# A nanobody against TEN1: review of the interface

The surface that this nanobody covered on CST complex subunit TEN1, from Paramuricea clavata, was formed by a short helix, the loop after it and the neighboring strands. It offered exposed hydrophobic side chains, charged groups and backbone available for hydrogen bonding. All structures and binding outcomes here were predictions from modeled interfaces, not measurements.

Target sequence: MASKEESEKTADVKYCQILSINEINSACLLYEDRAIRTWGKVISHDIHTQQAIVMDDAGEKLSVNTANIEPYGFTLGLYYNLIGDMVKSEKSIMTLQVRTVTCIDELDIDLFVKALELRRKFLNEKVT

Starting nanobody: EVQLVESGGGLVQAGGSLRLSCAASGRGSTIYSMGWFRQAPGKERTFVARINWETGKTYYADSVKGRFTISRDNAKNTVYLQMNSLKPEDTAIYYCAALFLNRDDLLAAYWGQGTQVTVSS

In the starting model, CDR3 paired its backbone with target Ser92 and Met94, while CDR1 and CDR2 gathered around target Glu60, Lys61 and the helix. Framework residues Phe37 and Trp111 covered target Leu30 and Leu29, respectively. Every mutation was made in the binder, and each trial was built on and compared with the template, the best design up to that point.

## The CDR2 face and the CDR3 backbone pairing

In trial 1, the predicted effect of Asn52Leu with Leu107Asn on binding was detrimental. Binder Asn52 had hydrogen-bonded to target Glu60, whereas leucine could only rest against it. In CDR3, Asn107 kept the backbone pairing with target Met94 but lost the bond to Ser63, and the salt bridge from binder Glu54 to target Lys61 also disappeared. These polar losses plausibly mattered, though neither mutation was tested alone.

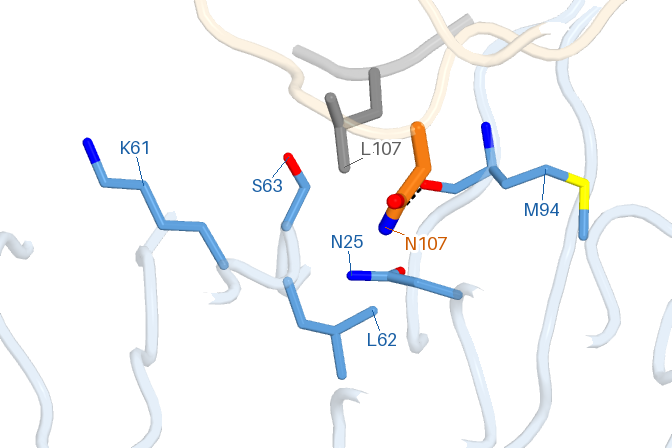
Leu107Asn is shown with the old side chain in gray, the new one in orange, and target Asn25, Lys61, Leu62, Ser63 and Met94 in blue. Dashes in these pictures mark polar contacts in a single prediction; the description keeps to bonds found in a majority of the models.

Trial 2 combined Leu99Lys and Ala108Arg, which greatly weakened predicted binding. In CDR3, Leu99 had lain against target Asn25 and Cys28, and Ala108 against target Ser92 and Ile93. The variant could not be placed reliably, so its contacts were unknown. Long, positively charged side chains may have been hard to accommodate at one or both sites.

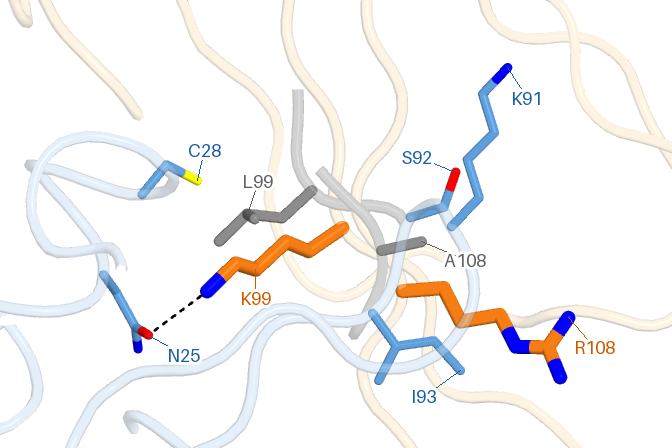
Ala108Arg and Leu99Lys are shown with target Asn25, Cys28, Lys91, Ser92 and Ile93.

Trial 3 tested Tyr32Asp with Tyr59Arg: modeled binding deteriorated sharply against the template. Tyr32 in CDR1 had leaned on target Lys61 and bonded to its backbone, while Tyr59 in CDR2 had touched target Asn22 and hydrogen-bonded to Glu60. With both rings replaced, no dependable binding geometry emerged. An aspartate near target Glu60 may also have been repelled.

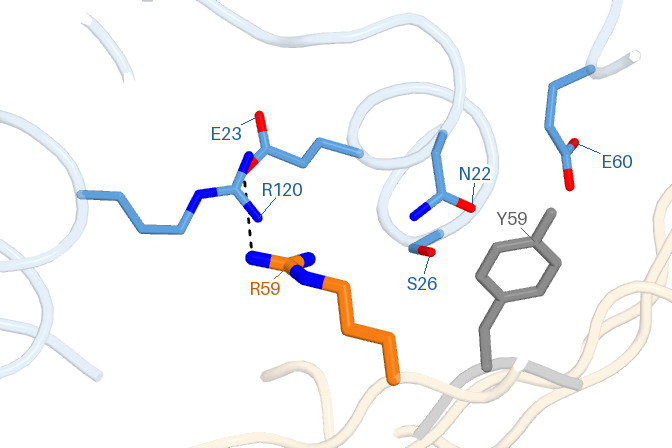
Tyr59Arg is shown with target Asn22, Glu23, Ser26, Glu60 and Arg120.

Under Ala109Leu, in trial 4, predicted binding was essentially unaffected. The larger CDR3 residue kept its contact with target Leu29 and its backbone pairing with Ser92, and also reached Met94. Binder Tyr110 meanwhile lost contact with target Ser92. The site seemed to have room for leucine without rewarding it, and the template kept alanine.

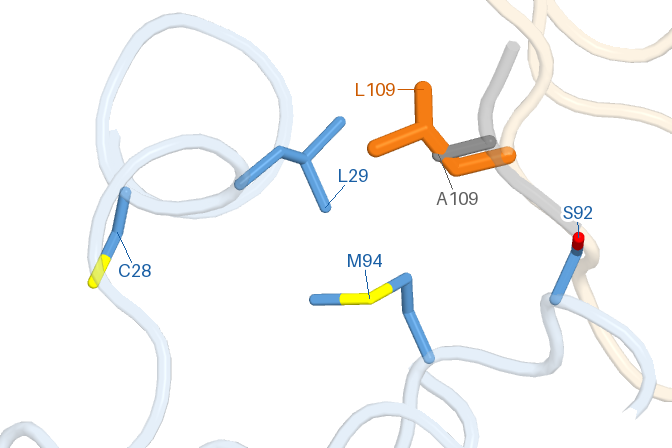
Ala109Leu is shown with target Cys28, Leu29, Ser92 and Met94.

For the Asp105Gly and Leu107Ile variant of trial 5, binding was predicted to improve. The contacts did not explain why: binder position 105 still only grazed target Ile53 and Ser63, and position 107 kept its backbone bonds to target Ser63 and Met94. Glycine may have eased the CDR3 turn, or β-branched isoleucine may have favored an extended backbone. Both mutations entered the template.

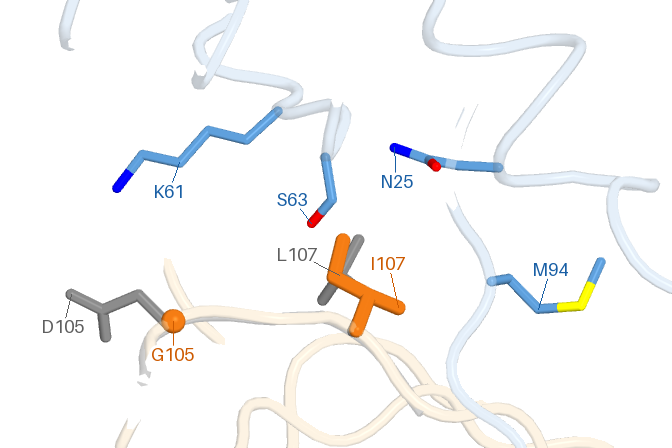
Leu107Ile and Asp105Gly are shown with target Asn25, Lys61, Ser63 and Met94.

In trial 6, the computed effect of Tyr59Arg with Leu106Glu on binding was strongly detrimental. The pair removed the tyrosine that bonded to target Glu60 and put a charge where CDR3 leucine had lain against target Gln51 and Ile93. No trustworthy pose resulted. Tyr59Arg was shared with trial 3, which made it suspect, but burying a glutamate could have been equally costly.

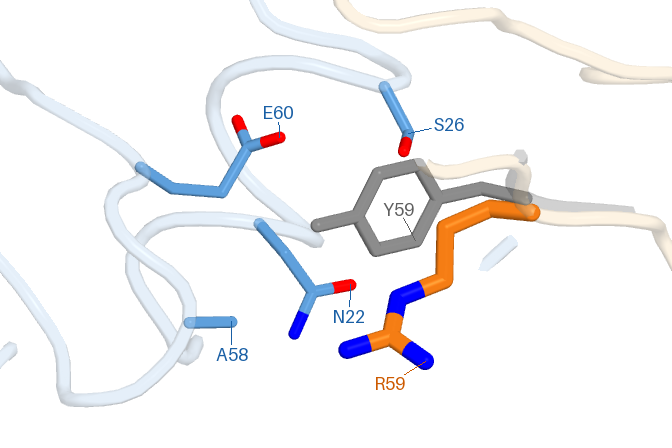
Tyr59Arg is shown with target Asn22, Ser26, Ala58 and Glu60, with the variant laid onto the earlier design's pose.

## CDR1 and the residues around the target helix

Trial 7 introduced Tyr32Arg and Ala108Gln, which improved predicted binding. Binder position 32 traded its bond to the backbone of target Lys61 for a salt bridge with Glu60. Binder Gln108 stayed against target Ser92 and Ile93, and was long enough to hydrogen-bond to the Lys91 backbone.

The pose also shifted. Framework Phe47 moved from target Ser26 and Thr128 to Leu30, and Arg50 in CDR2 switched from the backbone of target Asn22 to that of Ser26. The new polar contacts and the repositioning may both have contributed, and the two mutations were carried forward.

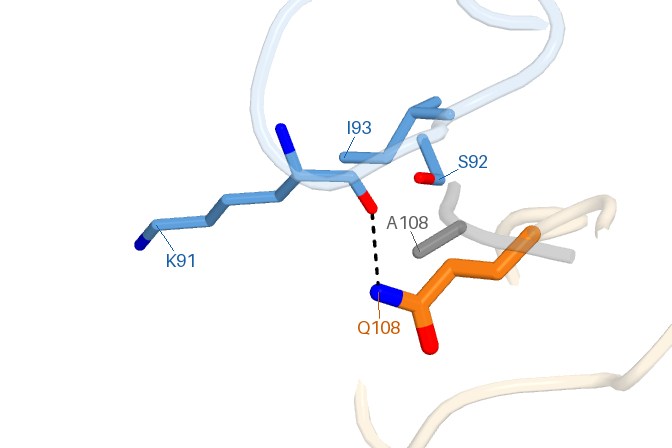
Ala108Gln is shown with target Lys91, Ser92 and Ile93.

Trial 8 tested Ser33Gly: modeled binding held about steady against the template. The CDR1 serine had bonded to the backbone of target Ser26 and touched Cys28, whereas glycine made no lasting contact. Those interactions apparently contributed little on balance. The template kept serine.

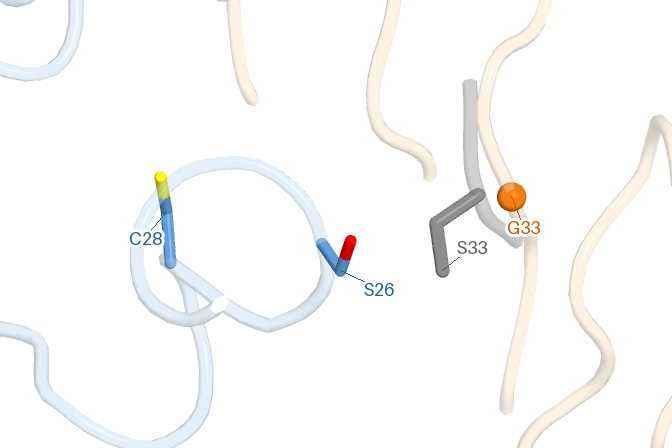
Ser33Gly is shown with target Ser26 and Cys28.

Under Arg50Gly and Ile107Leu, in trial 9, predicted binding was worse. Binder Arg50 had bonded to the backbones of target Ser26 and Thr128 and lain across Ala27 and Cys28. Glycine replaced none of this, and the pose shifted. Binder Leu107 kept its pairing with target Met94 and added contact with Cys28, so the missing arginine seemed the likelier cause, although the return to leucine could also have played a part.

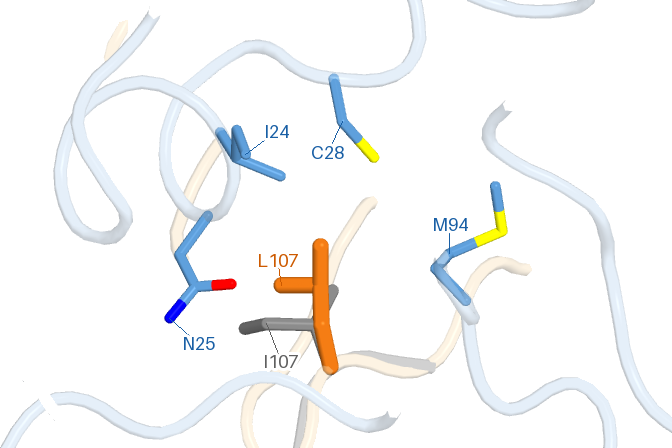
Ile107Leu is shown with target Ile24, Asn25, Cys28 and Met94.

## CDR3 along the target loop and strands

For the Leu99Gln and Asp104Tyr variant of trial 10, binding was expected to remain about the same. Binder Leu99 had rested on target Ser26, Ala27 and Cys28, and glutamine formed hydrogen bonds to the backbone of target Ser26, Cys28 and Leu29. Binder position 104 only brushed target Lys61 in either form. The new bonds may merely have repaid the cost of stripping water from the amide. Neither mutation was retained.

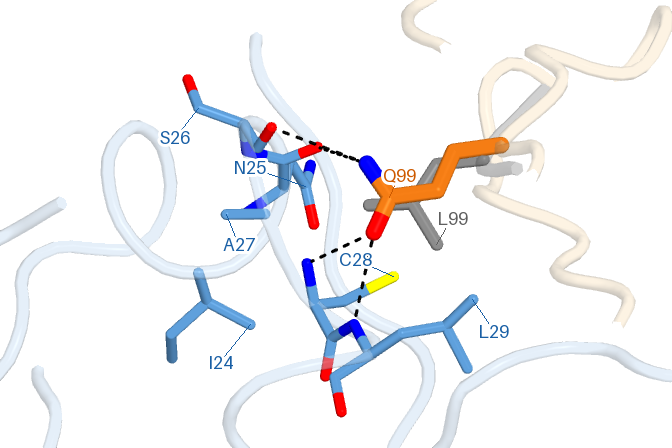
Leu99Gln is shown with the target stretch from Ile24 to Leu29.

In trial 11, Leu99Ser improved predicted binding. Serine kept only the contact with target Cys28, but binder Arg32 now lay against target Asn25 and hydrogen-bonded to Ser26. As the sole mutation, it accounted for the gain, perhaps because a smaller side chain let CDR1 settle against the helix. Ser99 joined the template.

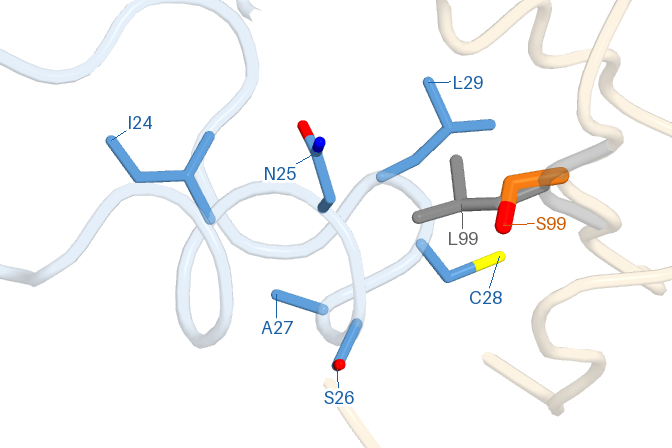
Leu99Ser is shown with the target stretch from Ile24 to Leu29.

In trial 12, Leu106Pro with Ile107Tyr greatly weakened predicted binding. Binder Leu106 had nestled among target Ile53, Lys61, Leu62, Ser63 and Ile93, of which proline reached only Ser63 and Ile93. Tyrosine preserved the contacts of isoleucine with target Asn25 and Met94, but the flanking backbone bonds, from binder Asp104 to target Lys61 and binder Ala109 to target Lys88, were lost. Reduced packing probably combined with a distortion of CDR3 by the rigid proline, the bulky tyrosine or both.

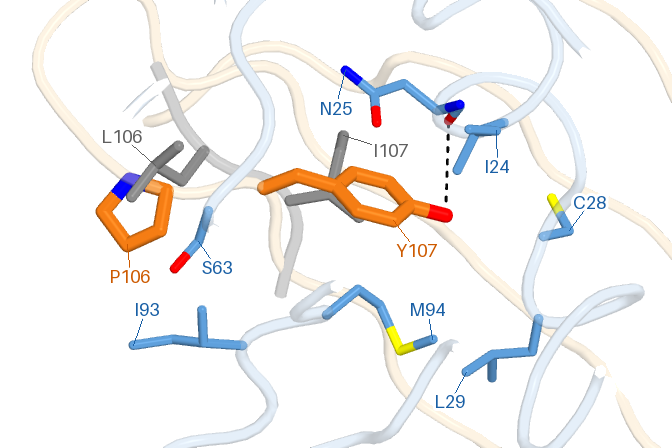
Ile107Tyr and Leu106Pro are shown with target Asn25, Cys28, Ser63, Ile93 and Met94.

## CDR1 and its neighbors near target Ser26 and Glu60

Trial 13 tested Arg32His with Asn52Phe: modeled binding deteriorated against the template. Histidine, shorter and mostly neutral, lost the salt bridge to target Glu60 and the hydrogen bond to Ser26, and scarcely reached the helix. Phe52 in CDR2 settled on target Ser26, which asparagine had only skimmed, while binder Phe47 and Leu106 lost contact with target Leu30 and Ile53, respectively. The loss of arginine was a plausible cause, though it was not isolated.

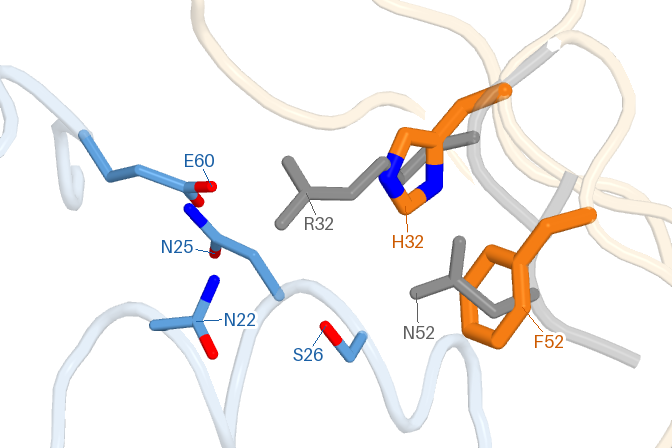
Arg32His and Asn52Phe are shown with target Asn22, Asn25, Ser26 and Glu60.

Under Arg32Tyr and Gln108Ser, in trial 14, predicted binding was far worse. The tyrosine returned to target Lys61, giving up Asn25, Ser26 and Glu60. The serine stayed against target Ser92 and Ile93 but made no bond to the Lys91 backbone. As the pose shifted, binder Phe47 and Arg50 regained their early contacts with target Ser26 and Asn22, respectively. This near reversal of trial 7 suggested that binder Arg32, Gln108 or both held the favored orientation.

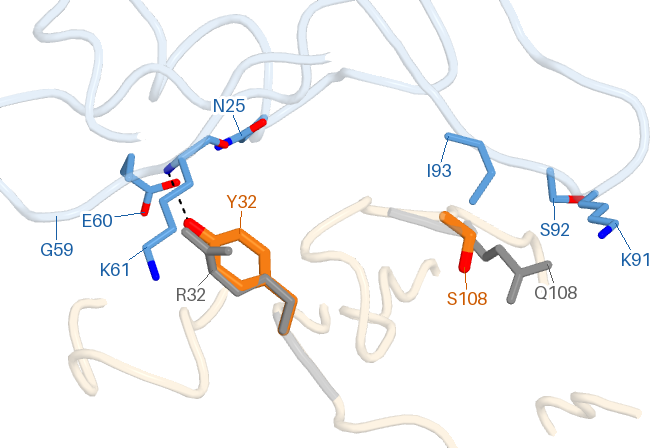
Arg32Tyr and Gln108Ser are shown with target Asn25, Glu60, Lys61, Lys91, Ser92 and Ile93, with the old binder laid onto the new pose.

For the Ser33Ala and Met34Thr variant of trial 15, binding was predicted to persist roughly unchanged. Alanine gave up the bond to the backbone of target Ser26, which again appeared dispensable, and binder position 34 stayed at the fringe of target Cys28. Neither mutation was adopted.

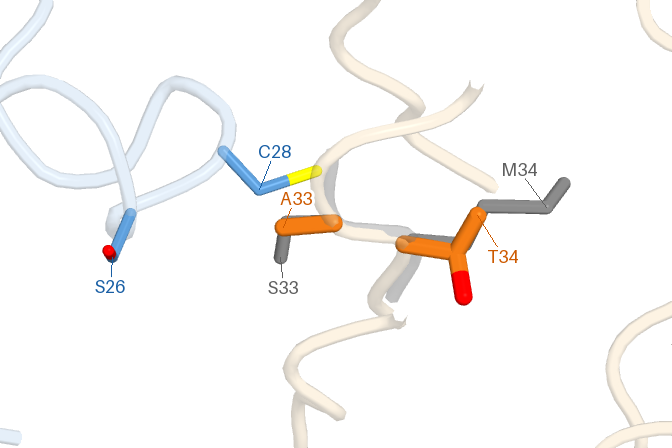
Ser33Ala and Met34Thr are shown with target Ser26 and Cys28.

## The interface as a whole

The best design was the template from trial 11, carrying Tyr32Arg, Leu99Ser, Asp105Gly, Leu107Ile and Ala108Gln. Its predicted binding was far better than that of the starting nanobody, and its interface was modeled with confidence.

Final nanobody: EVQLVESGGGLVQAGGSLRLSCAASGRGSTIRSMGWFRQAPGKERTFVARINWETGKTYYADSVKGRFTISRDNAKNTVYLQMNSLKPEDTAIYYCAASFLNRDGLIQAYWGQGTQVTVSS

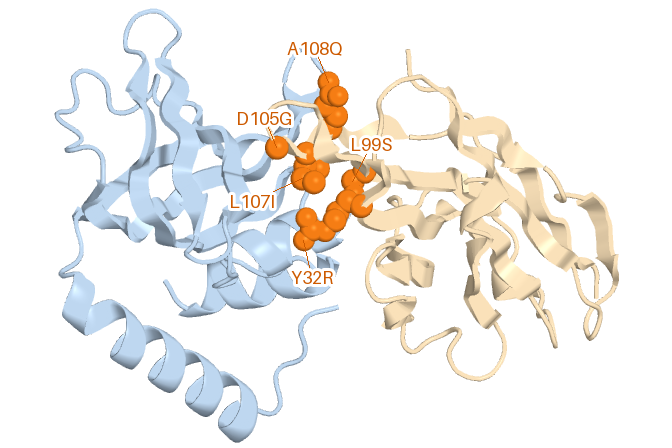
The whole final complex is shown with the target in pale blue, the binder in pale orange and the side chains that differ from the start as orange spheres.

The predictions favored a CDR3 whose backbone paired with target Ser92 and Met94. Its preferred residues were a hydrophobic leucine at 106, isoleucine at 107 together with glycine at 105, and a glutamine at 108 that reached the backbone of target Lys91. Near the helix, they favored a long, positive arginine at binder position 32 for target Glu60, another at 50 to bond to the target backbone, and a small serine at 99, the only gain traced to a single mutation. The framework aromatics Phe37, Phe47 and Trp111 covered target Leu29 and Leu30 but were never varied.

Binder positions 33, 34, 104 and 109 tolerated the substitutions tried. The predictions disfavored combinations that removed binder Arg32 or Arg50, made position 52 hydrophobic, put proline or glutamate at 106, put asparagine or tyrosine at 107, or brought positive charge to 59, 99 or 108. Each of those warnings came from paired mutations, so none was established for one position alone.